The target is a bacterial L-fucose mutarotase: MLKGIDQRLTAEILHMLMSMGHGDSVLLCDVNHPAAEIARHTVAGKVLHMAGSDLPAAIGALLSLMPLDTFIPEPVQRMKVVGDPEAQLPLFSEIQSVVNEIEGRDVGMGALDRFEFYAAARNCFGVIRTSDSGPYGCFILTKGVINLPPVISVNL

The starting design is an 88-residue minibinder: SLRKKVYRIVAAEGLRPLYNMYKNLRRYGKRFAKEADEAWEKLKDHPAYKALSPEQKKALEEVKKMLDEEAERVDEKAMERARKRGKQ

Folding the sequences together gives this model.
């Protein structure tokens, strides 16, 4: 184990986070998610495991090291509840609070229907599966940049 | 897979940020279409892109087509939702 590193972050997870660049994404999911099928499409090519963690703890661990992107409005994406796209599950509010606290700002969280979510998930760099057994525990996180110089704001 | 192949192609300095910007903004359909198109044009003008083989350029265009098709579905769904709200 390393000082200053959350114990949930395995060597494989650390290697993946370090290998990701600006604008790369990671899928963080519950036990019900088709993680292996999605991971086949990703750069990492396999599922990485964050054992013994629920989604709030897992996101907290990841964001202790990985900055979220500021160049898109919604660097966090969740899945819409099937059959009730306006539903606000308690998990979604809990994740929003964790993300905002760590980032020190109101971070945009988008919602994709099931088809759109799976399409976005296949475009991720990799997949991390947690021990969370709840429904809709799937989030796509887009990596940002640390230590931006004061005058760098990329307008394209 | 195509996604892995394209990622390795864009790993060259300067291409990956432009590719990622297209990928991430295009997902928003019309909302960021201009910004996404600008990123892709900068990618095609980049010296590292110009040095790619025809096969590598083809792979990039194939992924672009895939991303464009996903973006068209986003716009179609937004139009459907607007029509349903207008009928209510």
């Amino acid at each position: 184990m390393l000082k200053g590193i959350d114990q949930r972050l395995t060597a494989e997870i650390l290697h993946m986070l370090m290998s990701m660049g600006h604008g790369d994404s990671v899928l963080l999911c519950d036990v019900n998610h088709p993680a292996a099928e999605i991971a086949r499409h990703t750069v990492a090519g396999k599922v990485l495991h964050m054992a013994g963690s629920d989604l709030p703890a897992a996101i907290g661990a990841l964001l202790s090291l990985m900055p979220l992107d500021t160049f898109i409005p919604e660097p966090v994406q969740r899945m819409k509840v099937v059959g009730d796209p306006e539903a606000q599950l308690p998990l979604f509010s809990e994740i929003q609070s964790v993300v905002n606290e760590i980032e020190g700002r109101d971070v945009g969280m988008g919602a994709l229907d099931r088809f759109e979510f799976y399409a976005a998930a296949r475009n991720c760099f990799g997949v991390i599966r947690t021990s969370d057994s709840g429904p809709y525990g799937c989030f796509i996180l887009t990596k940002g940049v640390i230590n931006l110089p004061p005058v760098i704001s990329v307008n394209l | 897979s195509l996604r892995k192949k394209v990622y390795r192609i864009v790993a060259a300095e300067g291409l990956r940020p432009l590719y990622n910007m297209y990928k991430n903004l295009r997902r928003y359909g019309k909302r960021f279409a201009k910004e996404a198109d600008e990123a892709w044009e900068k990618l095609k003008d980049h010296p590292a892109y110009k040095a790619l083989s025809p096969e590598q350029k083809k792979a990039l265009e194939e992924v672009k087509k895939m991303l464009d098709e996903e973006a068209e579905r986003v716009d179609e769904k937004a139009m459907e939702r607007a029509r349903k709200r207008g009928k209510q």

The binder's first helix lies against target His41, Thr42, Val43 and Asn123. Its second runs past target His22, Gly23 and Asp24 to Pro73 and Glu74, its third meets target Pro73 and Leu156, and its fifth faces target Asp113 and Phe115. Every structure and outcome here is computed, and no binding has been measured. Each mutant carries binder replacements and is compared with the template, the best design so far.

What does Leu67Phe do in helix 5, where leucine grazes target Asn123?

Result: It is predicted to be advantageous and enters the template. Phenylalanine also only grazes Asn123, but binder Tyr7 gains packing and a hydrogen bond with target Asp24, and binder Lys77 meets target Glu116. The benefit may be indirect.

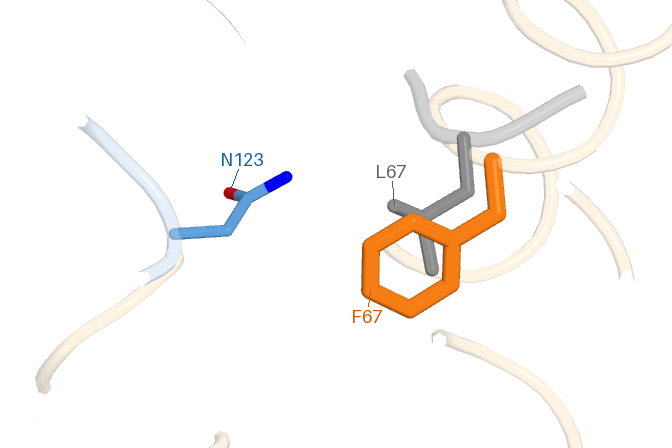
Leu67Phe beside target Asn123, with the old side chain gray, the new orange and the target blue. In every panel, a dashed line is a polar contact in that particular model; the discussion ignores those that don't recur across predictions.

What if that phenylalanine, brushing target Asn123, is exchanged in Phe67Ile?

Result: This is predicted to be damaging, so Phe67 stays. Isoleucine makes no steady target contact, and binder Lys77 leaves target Glu116. The ring may position helix 5 better.

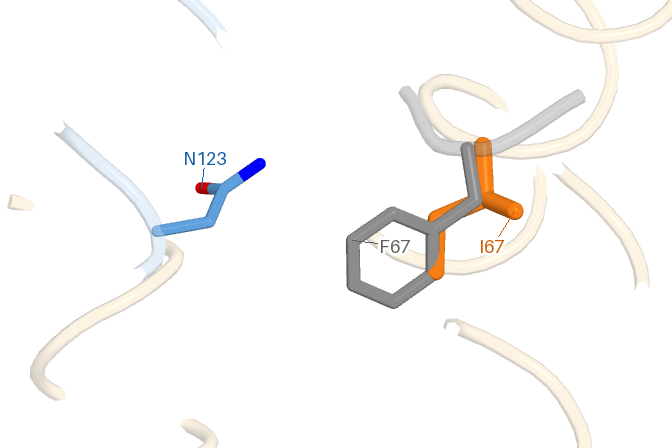
Phe67Ile beside target Asn123.

How do Lys4Asn, Asn20His and Lys23Arg fare together? In helix 1, Lys4 hydrogen-bonds to the backbone of target Arg40. In helix 2, Asn20 bonds to target Asp24 and the His22 backbone, while Lys23 rests against target Asn123.

Result: The mutant is predicted to be severely damaging and is dropped. It cannot be placed reliably on the target, leaving the cause unresolved.

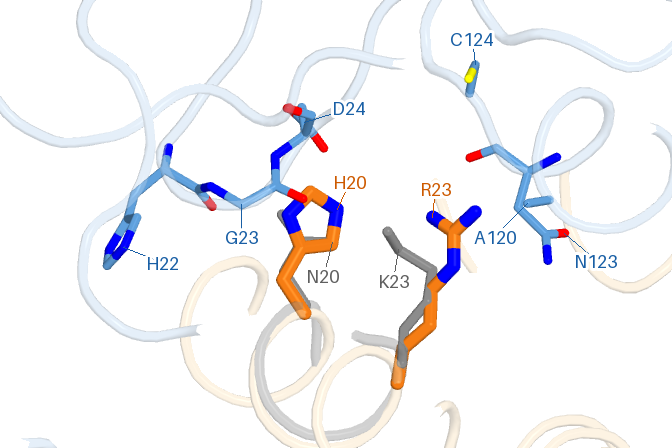
Asn20His and Lys23Arg overlaid on the template pose, near target His22, Asp24 and Asn123.

What follows from Arg3Glu, Lys4Glu and Tyr7Leu in helix 1? Arg3 hydrogen-bonds to target Asn123, Lys4 to the target's Arg40 backbone, and Tyr7 to target Asp24 while lying against Val43 and Phe125.

Result: The set is predicted to be very damaging, and the template stands. All three new residues merely skim the target. Their lost hydrogen bonds probably matter, though the effects cannot be separated.

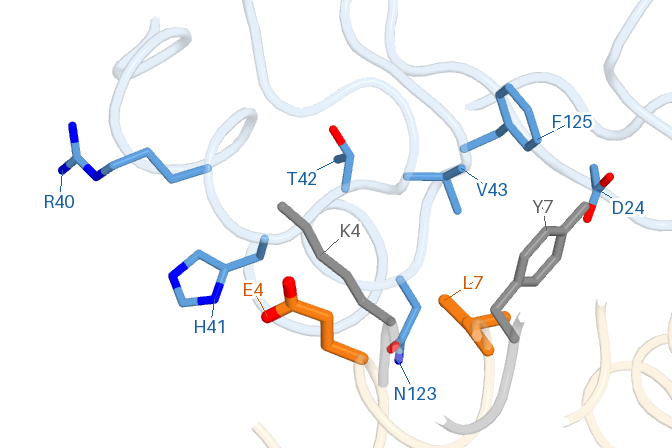
Tyr7Leu and Lys4Glu with target Asp24, Arg40, Val43 and Phe125.

What about Lys4Glu, Tyr7Glu and Lys42Arg? Lys4 and Tyr7 start with those same contacts, and Lys42 in helix 3 bonds to the backbone of target Leu156.

Result: Predicted to be highly damaging, this mutant is discarded. Glu4 hardly reaches the target, and Glu7 and Arg42 hold no lasting contact. A carboxylate at position 7 plausibly suits neither the target's acidic Asp24 nor its nonpolar neighbours.

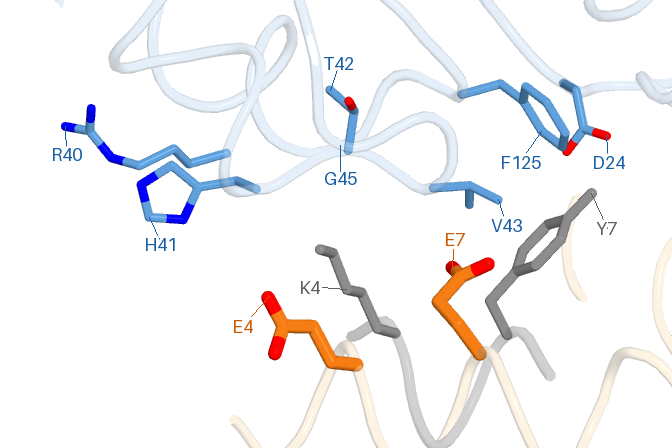
Lys4Glu and Tyr7Glu with target Asp24, Arg40, His41 and Val43.

What does Asn20Asp do alone? The asparagine sits against target Gly23, hydrogen-bonding to Asp24 and the His22 backbone.

Result: It is predicted to be severely damaging, and Asn20 stays. No dependable binding arrangement emerges. Aspartate has a similar shape but lacks the amide's hydrogen-bond donor, and its charge probably repels target Asp24.

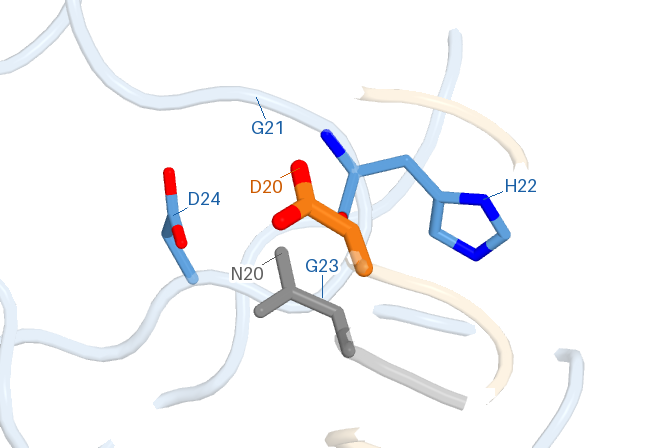
Asn20Asp with target His22, Gly23 and Asp24.

How does Pro17Trp fare in helix 2, where proline has no consistent target contact?

Result: The replacement is predicted to be advantageous and is carried forward. Tryptophan lies against target His22 and Phe71, suggesting that its broad ring covers previously unused surface. Binder Arg3 also gains hydrogen bonds to target His41 and the Arg122 backbone, and binder Leu25 meets target Val154.

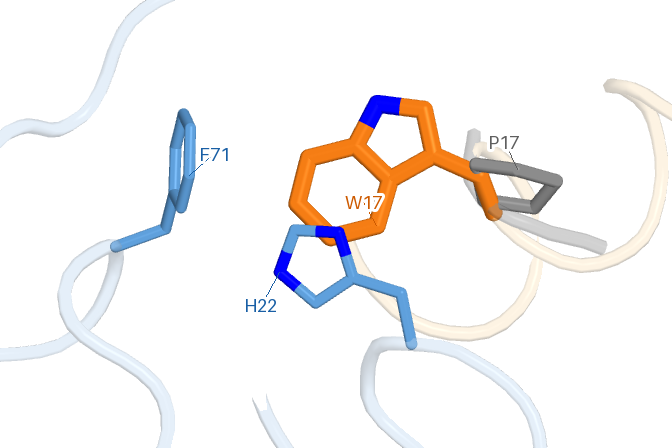
Pro17Trp with target His22 and Phe71.

What happens with Asn24Tyr, Glu38Tyr and Arg81Glu? Asn24 in helix 2 bonds to the backbone of target Gly23, Glu38 in helix 3 touches target Leu156, and Arg81 in helix 5 sits near the like-charged target Lys80.

Result: The combination is predicted to be very damaging and is set aside. Its placement is uncertain, so contacts offer no explanation, though tyrosine may be too bulky at position 24.

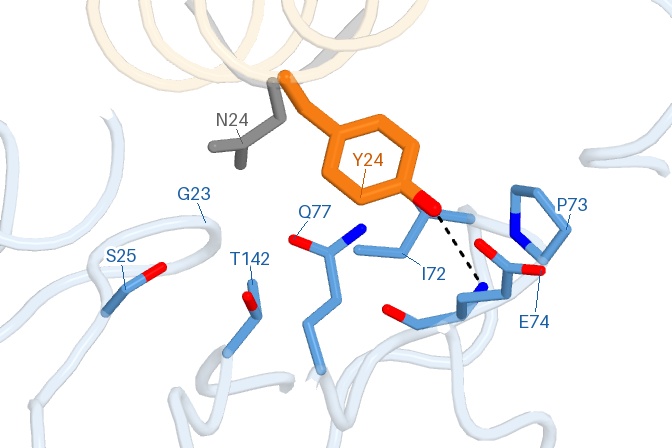
Asn24Tyr with target Gly23, Ser25 and Pro73.

What comes of Arg27Ile, Tyr28Glu and Ala39Ile? In helix 2, Arg27 touches target Ala120, while Tyr28 rests on target Pro73 and hydrogen-bonds to Glu74. Ala39 in helix 3 brushes target Leu156.

Result: This mutant is predicted to be strongly damaging and is not kept. Ile27 reaches target Leu112 and Ala120, but Ile39 has no stable contact. Glu28 bonds to target Gln77, yet gives up Pro73 and puts negative charge beside Glu74, a likely contributor.

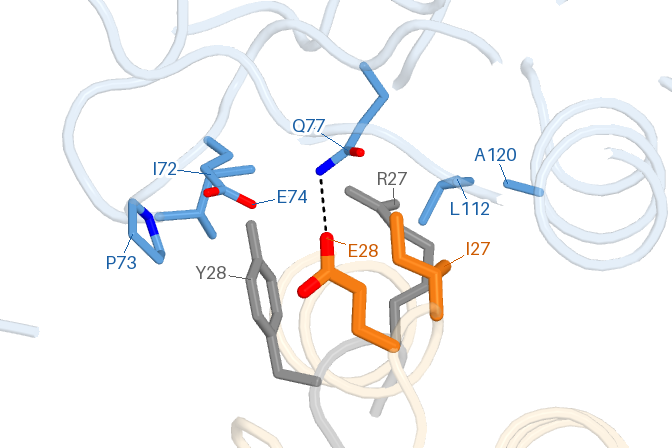
Tyr28Glu and Arg27Ile with target Pro73, Glu74, Gln77, Leu112 and Ala120.

How do Arg3Pro, Met21Glu and Phe32Met compare? Arg3 bonds to target His41, Asn123 and the Arg122 backbone. Met21 in helix 2 touches target Leu156, and Phe32 in helix 3 touches target Pro73.

Result: Together they are predicted to be highly damaging, leaving the template unchanged. Pro3 only grazes target Asn123, while Glu21 and Met32 lose steady contact. Lost hydrogen bonds and lost packing may both contribute.

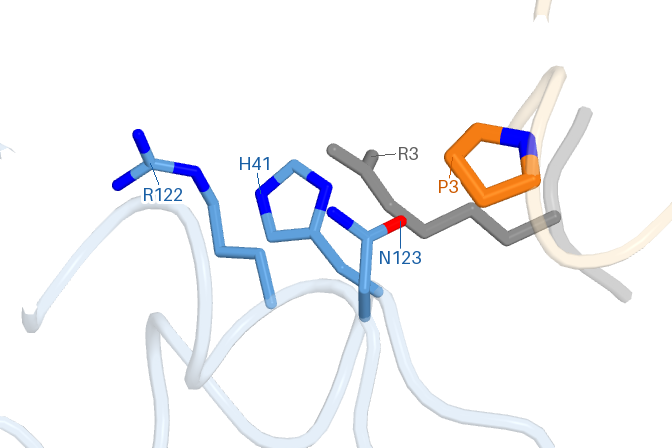
Arg3Pro with target His41, Arg122 and Asn123.

What of Arg3Glu, Lys23Leu and Phe32Ala? Arg3 and Phe32 start as just described, and Lys23 bonds to the target's Gly23 backbone while touching Asn123.

Result: The set is predicted to be severely damaging and is dropped. Without a reliable placement, the loss cannot be traced to particular contacts.

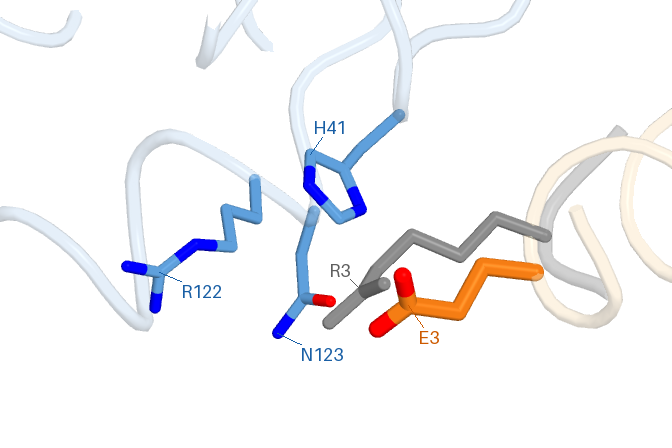
Arg3Glu overlaid on the template pose, near target His41, Arg122 and Asn123.

What does Ser1Tyr do at the binder's N-terminus, where serine skims target Arg40 and His41?

Result: It is predicted to be damaging, so serine remains. Tyrosine packs against and hydrogen-bonds to target Arg40, but binder Lys23 and Phe67 lose packing with target Asn123, as does binder Glu70 with target Ala119. The local gain may cost fit elsewhere.

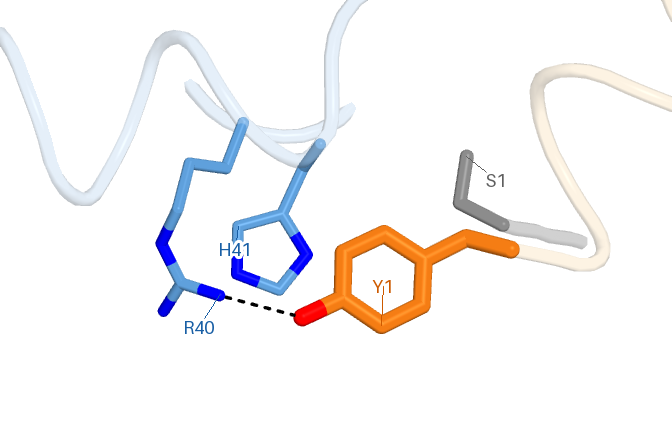
Ser1Tyr with target Arg40 and His41.

What follows from Arg3Tyr, Met21Arg and Phe32Tyr? Arg3 bonds to target His41, Arg122 and Asn123, Met21 touches target Leu156, and Phe32 touches target Pro73.

Result: Predicted to be advantageous, this mutant becomes the template. Tyr3 rests on target Asn123 and bonds to its backbone, Arg21 retains target Leu156, and Tyr32 spans target Pro73 and Leu156. Binder Ser1 engages target His41, although some packing elsewhere is lost. Unlike earlier replacements here, all three maintain contact, which may explain the difference without singling one out.

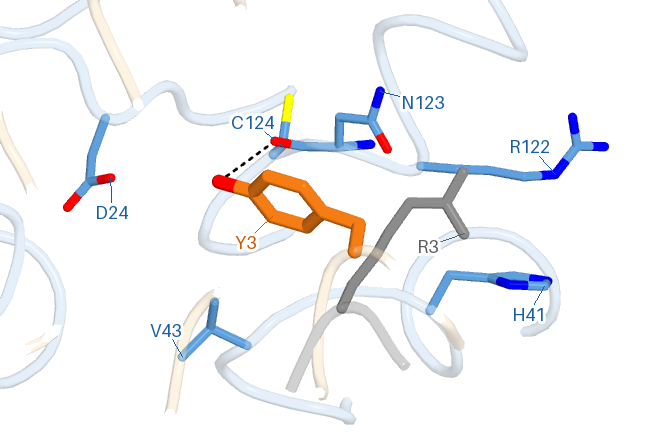
Arg3Tyr with target His41, Arg122 and Asn123.

How do Arg16Met, Arg73Lys and Lys77Met fare? Arg16 in helix 2 bonds to the backbone of target Ser19. In helix 5, Arg73 grazes target Phe115, and Lys77 forms salt bridges with target Asp113 and Glu116.

Result: They are predicted to be damaging and are not adopted. Lys73 settles against target Phe115, but both methionines make only glancing contact. New packing apparently fails to repay the lost polar interactions.

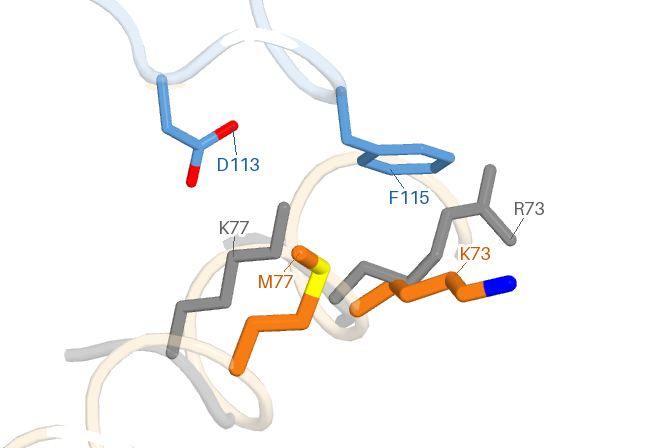
Lys77Met and Arg73Lys near target Asp113 and Phe115, with the old binder overlaid on the new pose.

What about Lys4Met, with this helix 1 lysine now lying against target Thr42 and Val43?

Result: The replacement is predicted to be damaging, and lysine stays. Methionine touches target His41 and Thr42 instead. Losing Val43 or the positive charge may matter, but the contacts do not settle it.

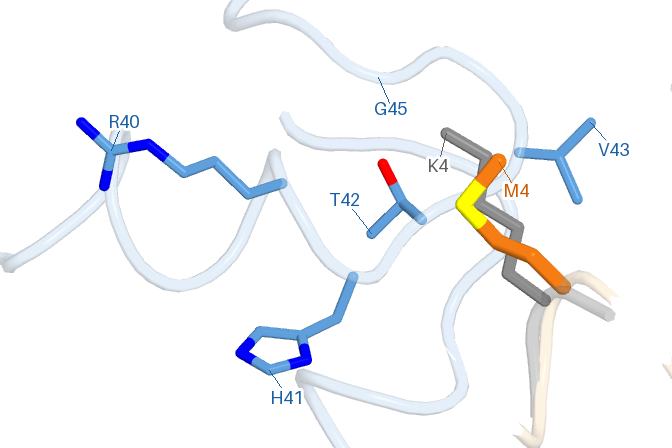
Lys4Met with target His41, Thr42 and Val43.

What does Tyr7Trp do, where tyrosine hydrogen-bonds to target Asp24 and packs against Asp24, Val43 and Phe125?

Result: It is predicted to be strongly damaging, so tyrosine is retained. Tryptophan keeps the packing partners but loses the hydrogen bond, and binder Arg16 and Tyr28 lose bonds to the target backbone. Tyrosine's hydroxyl and smaller ring probably both count.

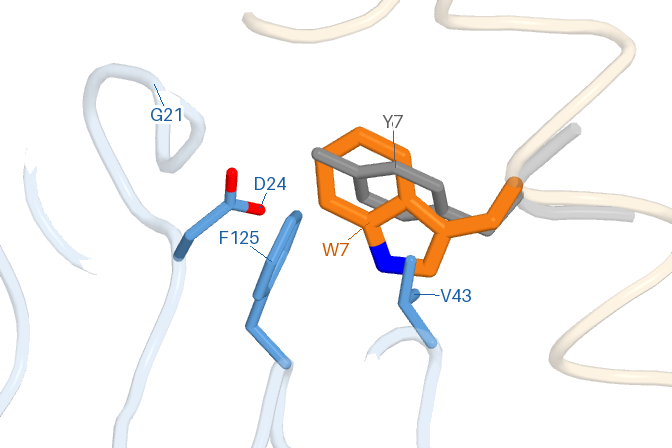
Tyr7Trp with target Asp24, Val43 and Phe125.

The best design carries Arg3Tyr, Pro17Trp, Met21Arg, Phe32Tyr and Leu67Phe. It is predicted to be far better than the start, with a confidently modelled interface.

Its sequence is: SLYKKVYRIVAAEGLRWLYNRYKNLRRYGKRYAKEADEAWEKLKDHPAYKALSPEQKKALEEVKKMFDEEAERVDEKAMERARKRGKQ

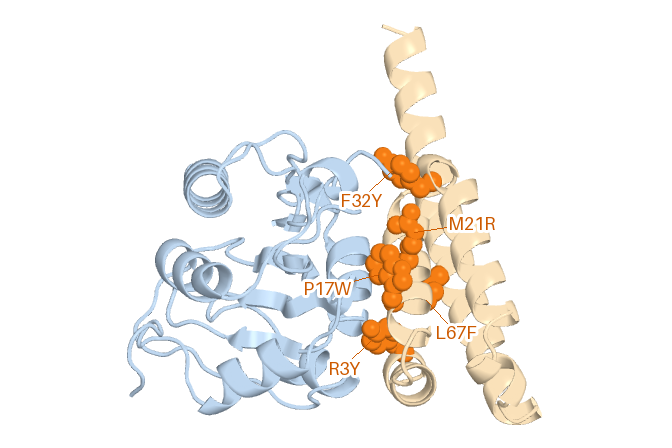
The final complex, with the target pale blue, the binder pale orange and side chains differing from the start as orange spheres.

Against this target, the predictions favor hydrogen-bond donors facing target Asp24 and the neighbouring backbone, especially binder Tyr7 and Asn20, where even similar side chains fare badly. Single replacements also support binder Trp17 against target His22 and Phe71, lysine over methionine at position 4, and phenylalanine at position 67.

With less certainty, because the evidence comes from combined replacements, they favor aromatic binder residues at 28 and 32 around target Pro73, a residue that can pack and hydrogen-bond at 3, a long side chain at 21 reaching target Leu156, and retention of Arg16, Asn24 and the salt-bridging Lys77. They disfavor acidic side chains facing target Asp24 or Glu74, and trading established hydrogen bonds or salt bridges for packing alone.